Reshaping an antibody interface against antitoxin HicB

The starting design is an antibody Fv that sits on the bacterial antitoxin HicB using loops from both its heavy and light chains. All structures and outcomes described here are predictions, and none has been tested by experiment.

Target sequence: MNIAYSYTVEPQPEGGYLVQFVDLEEAFTEGETLEQAAFLAAEVLTGVLALRLERGEDVPPPSPAEGRPVAVPDAPVQAALLVRFAQQGKPLSELARAMGTSWPAAQRLTRPGNPTLKQLERAAAALGKRLVLALE

Starting design: VH: QVQLVQSGAEVKKPGASVKVSCKASGYTFTGSLNEWVRQAPRQGLEWMGEIEPKYGDTRLNQKFKDRVTMTRDTSTSTVYMELSSLRSEDTAVYYCARSEFGLLFLYWGQGTLVTVSS VL: DIVMTQTPLSLSVTPGQPASISCRSSQSLDDDDGDIELYWYLHKPGQPPQLLIYELSKRASGVPDRFSGSGSGTDFTLKISRVEAEDVGVYYCMQTSRESSTFGGGTKVEIK

A model of the two together, with the target as the first chain:
Amino acid sequence: MNIAYSYTVEPQPEGGYLVQFVDLEEAFTEGETLEQAAFLAAEVLTGVLALRLERGEDVPPPSPAEGRPVAVPDAPVQAALLVRFAQQGKPLSELARAMGTSWPAAQRLTRPGNPTLKQLERAAAALGKRLVLALE
Amino acid sequence: QVQLVQSGAEVKKPGASVKVSCKASGYTFTGSLNEWVRQAPRQGLEWMGEIEPKYGDTRLNQKFKDRVTMTRDTSTSTVYMELSSLRSEDTAVYYCARSEFGLLFLYWGQGTLVTVSS
Amino acid sequence: DIVMTQTPLSLSVTPGQPASISCRSSQSLDDDDGDIELYWYLHKPGQPPQLLIYELSKRASGVPDRFSGSGSGTDFTLKISRVEAEDVGVYYCMQTSRESSTFGGGTKVEIK
Repeated sequence: MNIAYSYTVEPQPEGGYLVQFVDLEEAFTEGETLEQAAFLAAEVLTGVLALRLERGEDVPPPSPAEGRPVAVPDAPVQAALLVRFAQQGKPLSELARAMGTSWPAAQRLTRPGNPTLKQLERAAAALGKRLVLALE
Repeated sequence: QVQLVQSGAEVKKPGASVKVSCKASGYTFTGSLNEWVRQAPRQGLEWMGEIEPKYGDTRLNQKFKDRVTMTRDTSTSTVYMELSSLRSEDTAVYYCARSEFGLLFLYWGQGTLVTVSS
Repeated sequence: DIVMTQTPLSLSVTPGQPASISCRSSQSLDDDDGDIELYWYLHKPGQPPQLLIYELSKRASGVPDRFSGSGSGTDFTLKISRVEAEDVGVYYCMQTSRESSTFGGGTKVEIK
């Protein structure tokens, strides 16, 4: 799964560009240029997603971009969402048992944090997945 | 604000059962872990078990597993602990607690006194 | 089950002086992931317990920096650098594993 969320960009009458995320109604920002708008889009996306994860709120998977620009959240949020989306339909207690760890340790993997690569690999394997890393 | 409100105090005879409720508010009920801990008079804290409300999965202290049942009702954001075959040594304050944000026993209910006397 | 043994059973401290509480587990709590699931709670009379320390040494939100946790293997310590009147109560260590969560027997801290 790719953690990339699409957004609309609309020129404003007084200048600047309004960013609105398609999947996250509270995720919006404005930049003076298209370049600044894209930079701020990534920042607001990270903030909104991190807050939803910390509050235990539902996070929708990214809908298809359909030609719209996309933003990618910071790595701690990406890692949390990868585990959370793969864990859906499976109890956290089962993930903890499959990893040989405690329930709070397993839950921390579904929240923004700094897990080790080995922890993420063990979580992926316990979820029947393979962790793949890429630099773009 | 997370709040956990437990049912009121109970007086029971030996051999009876007690069911304590714990209603949660101010959080997403699913995606957490609910715990039960008791404290007998002049004793320390004793973990009884836990339930993951989304799925109903439980993990029970071996000491109680034949006498304790933990359930939930997601429509009312309520978890329950039922202890059967009560003995006088089961007289205690029973706490529910919520584990969330990678932390155990983060929020606690007010406690429910259960007195077992003949 | 992992047994948690606390010492001392009680502690009488002059205000402003340090206090140290020991907790020993019946088996090692170390794991290869670097997470030691050791917790400390304070239980004041008439209130529910409150979380002080999680993951061995991390303070919970709102907990003063005079509280610190440390240890490894089977030996763990909670230190209060300067005891204040509000610190009175019973302190519990707790470990969690996939089989069970277990509390220590408690250490009562009083002011002289």

Binder residues carry the prefix H: or L: for their chain, and target residues have no prefix. Numbering is sequential along each chain.

CDR-H2 lies along the target from Gly89 to Ser93, where H:Glu52 hydrogen-bonds to Leu92 and Ser93. H:Leu33 and H:Leu104 rest against helical Trp103 and Pro104, respectively. The light chain supplies negative charge: L:Asp33 pairs with Arg122, while L:Glu37 and L:Glu55 pair with Arg108. Each mutant is built on and compared with the baseline, the best design so far.

The first mutation, L:Asp35Ile in CDR-L1, increases predicted affinity. The aspartate hydrogen-bonds to Gln119, whereas isoleucine lies against Arg108, whose long side chain offers a nonpolar surface. L:Asp33 takes over the bond to Gln119, which may make the exchange affordable, although H:Tyr55 and H:Phe101 lose hydrogen bonds. This mutant becomes the baseline.

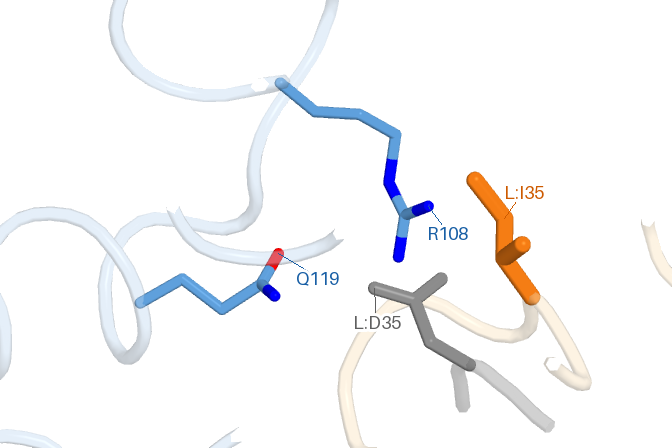
L:Asp35Ile beside Arg108 and Gln119, with the old side chain gray, the new one orange and target residues blue. In every panel, a dashed line is a polar contact in that particular model; only those that persist from model to model count as bonds in the text.

H:Tyr55Leu in CDR-H2 is expected to reduce affinity. Tyrosine spans the loop residues Gly89, Lys90 and Pro91, but leucine misses Gly89, and H:Glu52 loses its bonds to the backbone of Leu92 and Ser93. A flat ring may help seat this whole segment. Tyrosine stays.

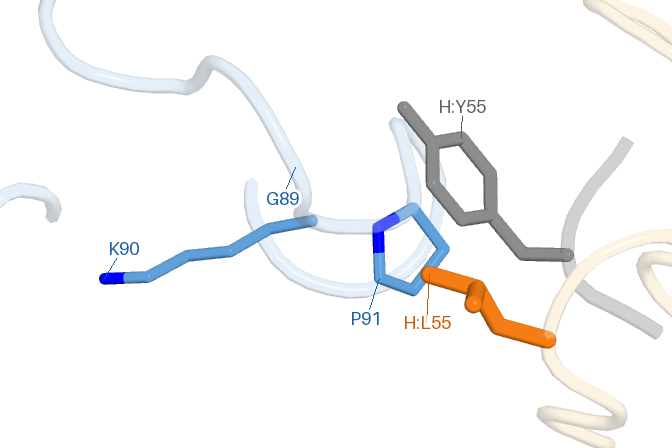
H:Tyr55Leu with Gly89, Lys90 and Pro91.

The calculation disfavors H:Phe101Pro in CDR-H3. Phenylalanine contacts Gln107, Arg108 and Arg111, and the smaller proline gives up Arg108. Hydrogen bonds from H:Gly31 to Gln107 and from L:Asp33 to Gln119 also disappear, suggesting a looser fit in this setting. The baseline is unchanged.

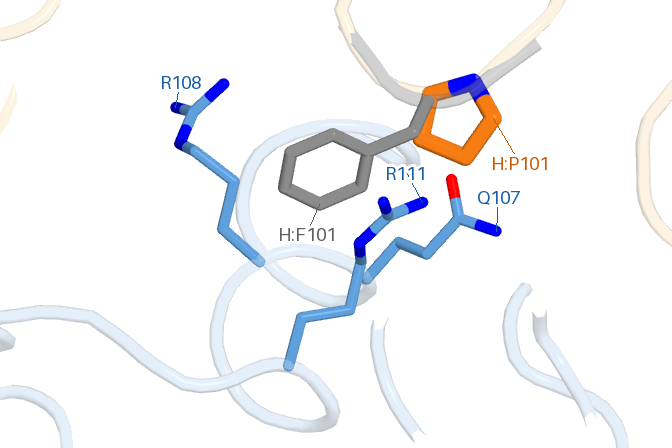
H:Phe101Pro with Gln107, Arg108 and Arg111.

With H:Leu104Trp, also in CDR-H3, predicted affinity decreases. Tryptophan keeps leucine's contact with Pro104 and reaches Trp103, but the H:Gly31 backbone loses its bond to Gln107. The added bulk may disturb its neighbors enough to outweigh the new contacts, and leucine is retained.

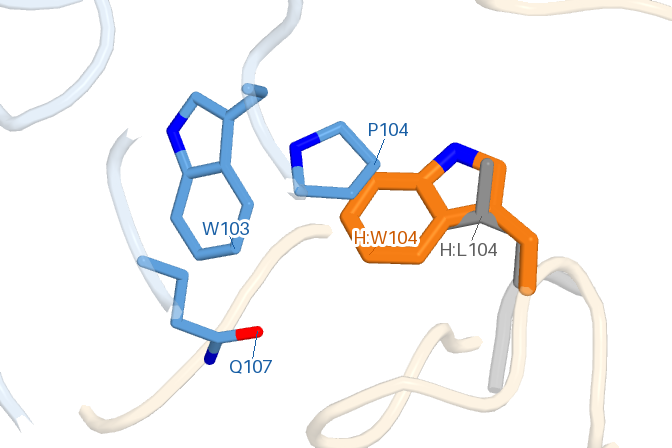
H:Leu104Trp with Trp103, Pro104 and Gln107.

H:Ser32Thr + L:Tyr39Phe + L:Arg98Asn leaves predicted affinity essentially unchanged. The first two mutations remove glancing contacts with Trp103 and Pro104, respectively, while asparagine lies against Gly100 and Thr101 as arginine does. Gains elsewhere, including a salt bridge from L:Asp31 to Arg122, bring no net benefit, and the set is not kept.

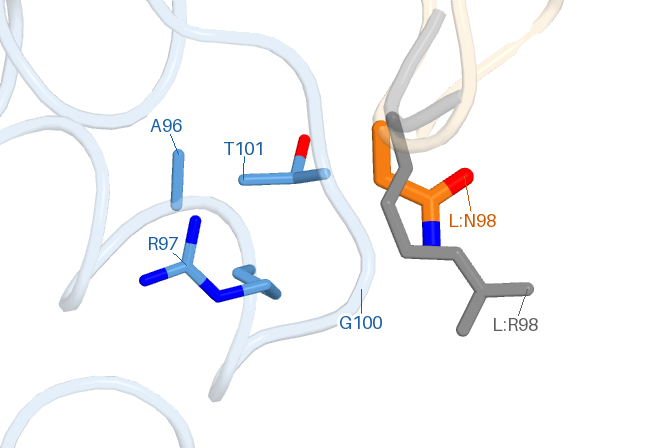
L:Arg98Asn with Ala96, Arg97, Gly100 and Thr101.

L:Tyr39Leu in CDR-L1 is disfavored by the calculation. Tyrosine only grazes Pro104, and leucine makes no lasting target contact. The L:Asp31 salt bridge appears again, but the bond from H:Gly31 to Gln107 is lost. The aromatic ring may support the surrounding loops, and it remains in the baseline.

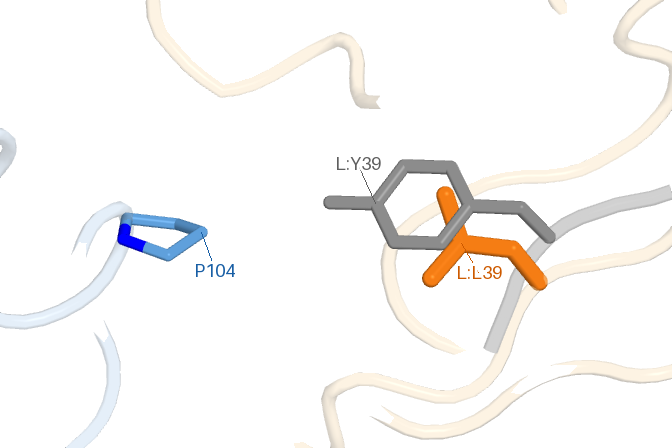
L:Tyr39Leu with Pro104.

L:Arg98Ala in CDR-L3 is expected to enhance affinity. Alanine preserves the packing against Gly100 and Thr101, and L:Asp31 pairs with Arg122. That bridge also forms in the previous two mutants, so it cannot be the whole explanation. A small, uncharged side chain may simply suit this loop on an arginine-rich target. The mutation is carried forward.

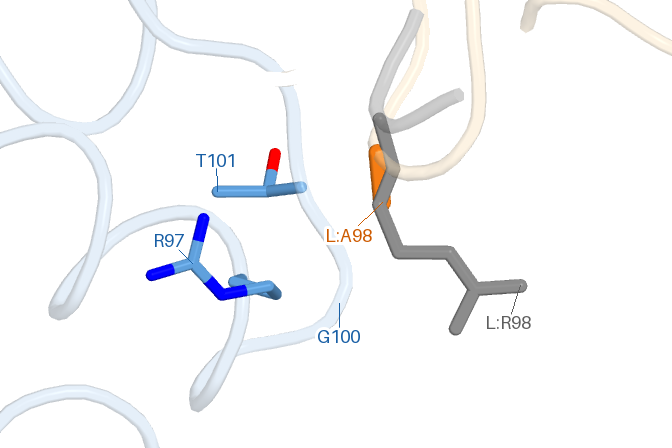
L:Arg98Ala with Arg97, Gly100 and Thr101.

For H:Glu100Arg + L:Leu56Ala, in CDR-H3 and CDR-L2, predicted affinity decreases sharply. Neither original residue has a steady target contact, nor does the alanine, and the arginine merely brushes Glu54 and Gln107. Hydrogen bonds from H:Glu52 to Ser93 and from L:Asp31 to Thr101 vanish. The damage appears indirect and cannot be assigned to either mutation alone. Both are discarded.

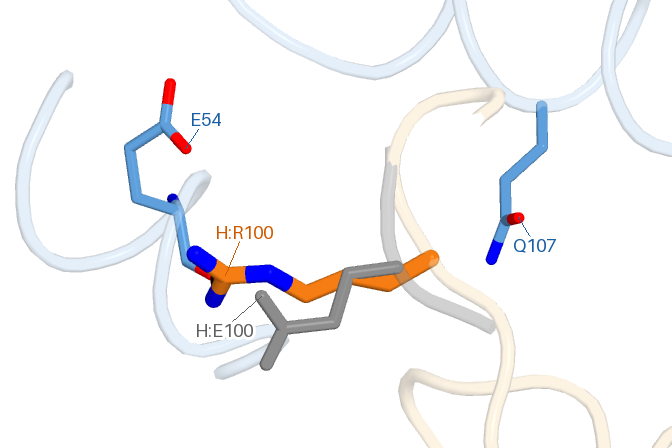
H:Glu100Arg with Glu54 and Gln107, the old binder laid onto the new pose.

H:Ser32Phe + H:Phe101Pro is favored by the calculation. In CDR-H1, phenylalanine reaches Arg55 where serine has no stable contact, and aromatic rings are well suited to lying against arginine. The pose shifts: H:Thr28 bonds to the Arg55 backbone and H:Gly31 to Arg111, while H:Glu52 releases Ser93. H:Pro101 contacts Gln107, Arg108 and Arg111, whereas H:Phe101 in this baseline touches only Arg111. Since proline alone is disfavored in the earlier baseline, the new ring plausibly drives the gain or changes how proline fits. Both mutations enter the baseline.

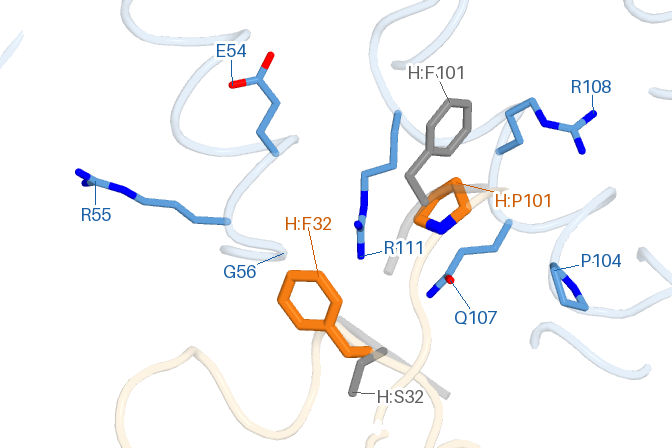
H:Ser32Phe + H:Phe101Pro with Arg55, Gln107, Arg108 and Arg111, the old binder laid onto the new pose.

On its own, H:Glu100Arg is expected to reduce affinity. Glutamate now lightly touches Pro104 and Gln107, and arginine makes no steady contact, so the contacts explain little. Reversing the charge near Arg108 and Arg111 may be unfavorable, which would also fit the earlier double mutant. Glutamate is kept.

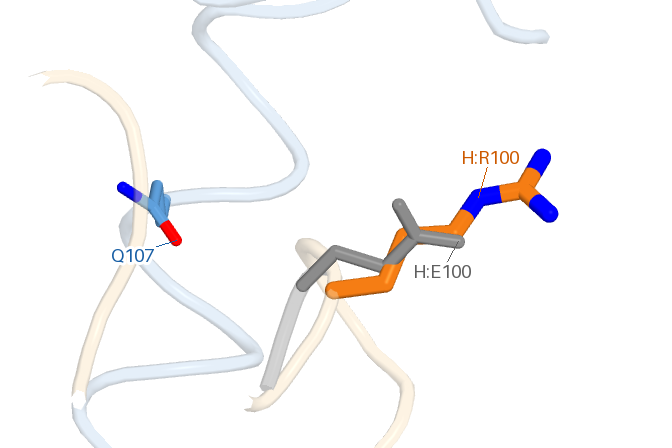
H:Glu100Arg with Gln107.

The calculation strongly disfavors H:Glu52Leu. Leucine still touches Leu92 but cannot reproduce glutamate's hydrogen bond to its backbone. H:Leu33 loses contact with Leu92 and Gln107, L:Glu37 loses its bond to Ser102, and H:Lys54 comes close to the like-charged Arg84. Glutamate seems to be a polar anchor for the wider interface, and it stays.

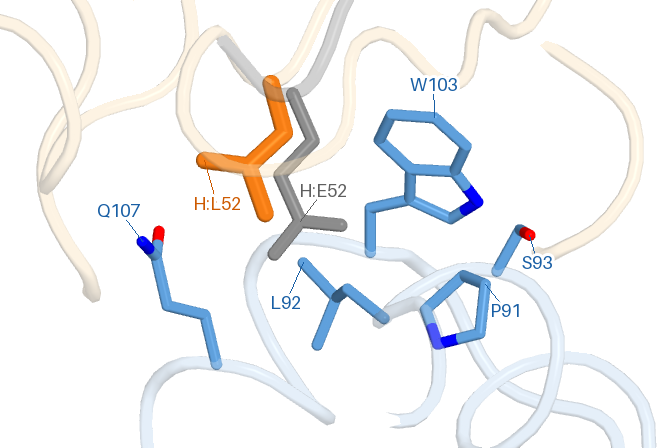
H:Glu52Leu with Pro91, Leu92, Ser93, Trp103 and Gln107.

With H:Tyr55His + H:Phe105Met + L:Glu99Arg, predicted affinity increases. Histidine keeps a ring against Lys90 and Pro91 and replaces tyrosine's packing at Gly89 with a hydrogen bond to its backbone. The other two positions, in CDR-H3 and CDR-L3, have no persistent target contact before or after. H:Glu52 gains contact with Trp103 as H:Asp57 loses it. Histidine offers the most visible explanation, but its contribution is not isolated. All three mutations are carried forward.

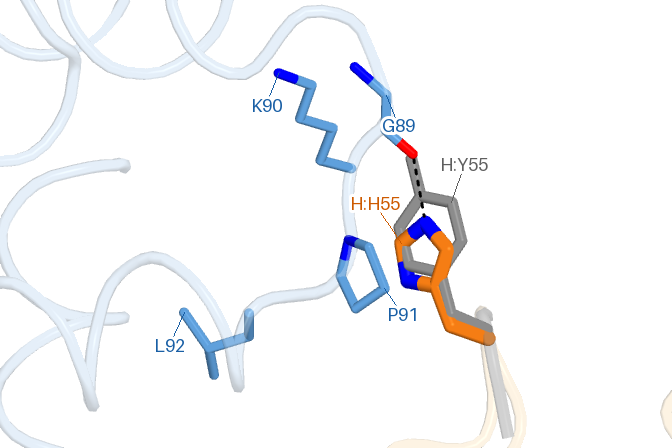
H:Tyr55His with Gly89, Lys90, Pro91 and Leu92.

H:Thr28His + H:His55Glu + L:Asp31Trp decreases predicted affinity. H:His28 trades the bond to the Arg55 backbone for contact with Gly56 and Glu57. H:Glu55 loses Gly89 and Lys90, keeping only Pro91, and L:Trp31 replaces the Arg122 salt bridge with a faint touch. Each mutation removes a polar interaction, so any could contribute. None is retained.

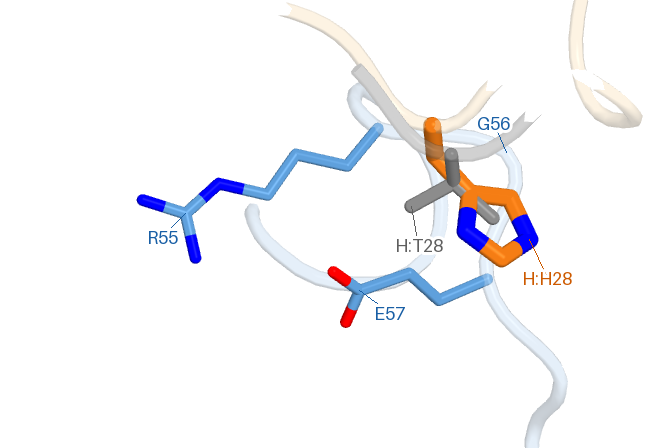
H:Thr28His with Arg55, Gly56 and Glu57.

The reversion H:Phe32Ser is expected to reduce affinity greatly. Contact with Arg55 disappears, the pose shifts, and H:Thr28 and H:Gly31 lose their hydrogen bonds. H:Glu52 regains its bonds to Ser93, but these do not compensate. This single mutation isolates the phenylalanine and suggests that it holds CDR-H1 against the target. The baseline stands.

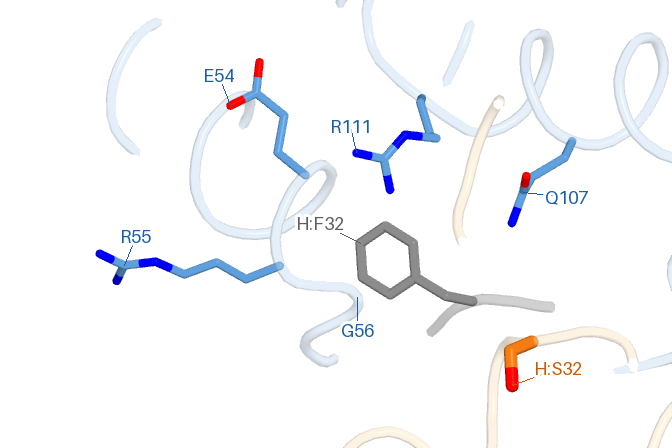
H:Phe32Ser with Glu54, Arg55, Gly56, Gln107 and Arg111.

The best design overall is H:Ser32Phe + H:Tyr55His + H:Phe101Pro + H:Phe105Met + L:Asp35Ile + L:Arg98Ala + L:Glu99Arg. The calculation favors it far above the starting design and predicts its interface with confidence.

Final design: VH: QVQLVQSGAEVKKPGASVKVSCKASGYTFTGFLNEWVRQAPRQGLEWMGEIEPKHGDTRLNQKFKDRVTMTRDTSTSTVYMELSSLRSEDTAVYYCARSEPGLLMLYWGQGTLVTVSS VL: DIVMTQTPLSLSVTPGQPASISCRSSQSLDDDDGIIELYWYLHKPGQPPQLLIYELSKRASGVPDRFSGSGSGTDFTLKISRVEAEDVGVYYCMQTSARSSTFGGGTKVEIK

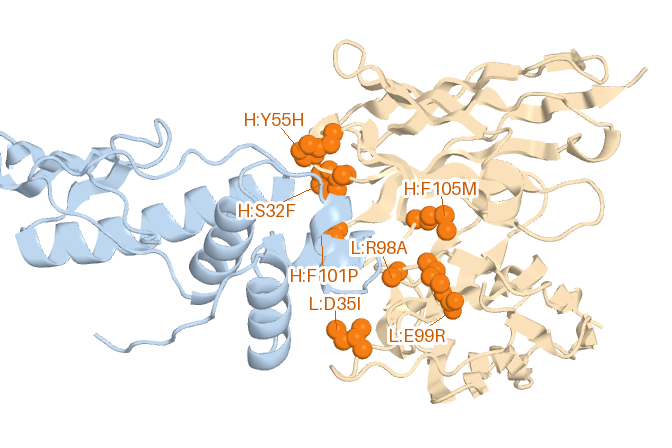
The final complex, with the target pale blue, the binder pale orange and side chains that differ from the start as orange spheres.

Against HicB, the predictions favor an aromatic ring on Arg55, supplied by H:Phe32, and a hydrogen-bond acceptor at the Leu92 backbone, supplied by H:Glu52. They also favor a ring such as H:His55 along Gly89 to Pro91, moderately sized nonpolar residues such as H:Leu33 and H:Leu104 over Trp103 and Pro104, and the small L:Ala98 beside Gly100 and Thr101. Acidic L:Asp31 and L:Asp33 complement Arg122. L:Ile35 is preferred to aspartate in the early pose, although its Arg108 contact does not persist, and H:Pro101 is favored only in the company of H:Phe32. The calculation argues against replacing H:Glu52 or the rings at H:55 and L:39 with leucine, shrinking H:Phe32 to serine, enlarging H:Leu104 to tryptophan, or reversing the charge of H:Glu100.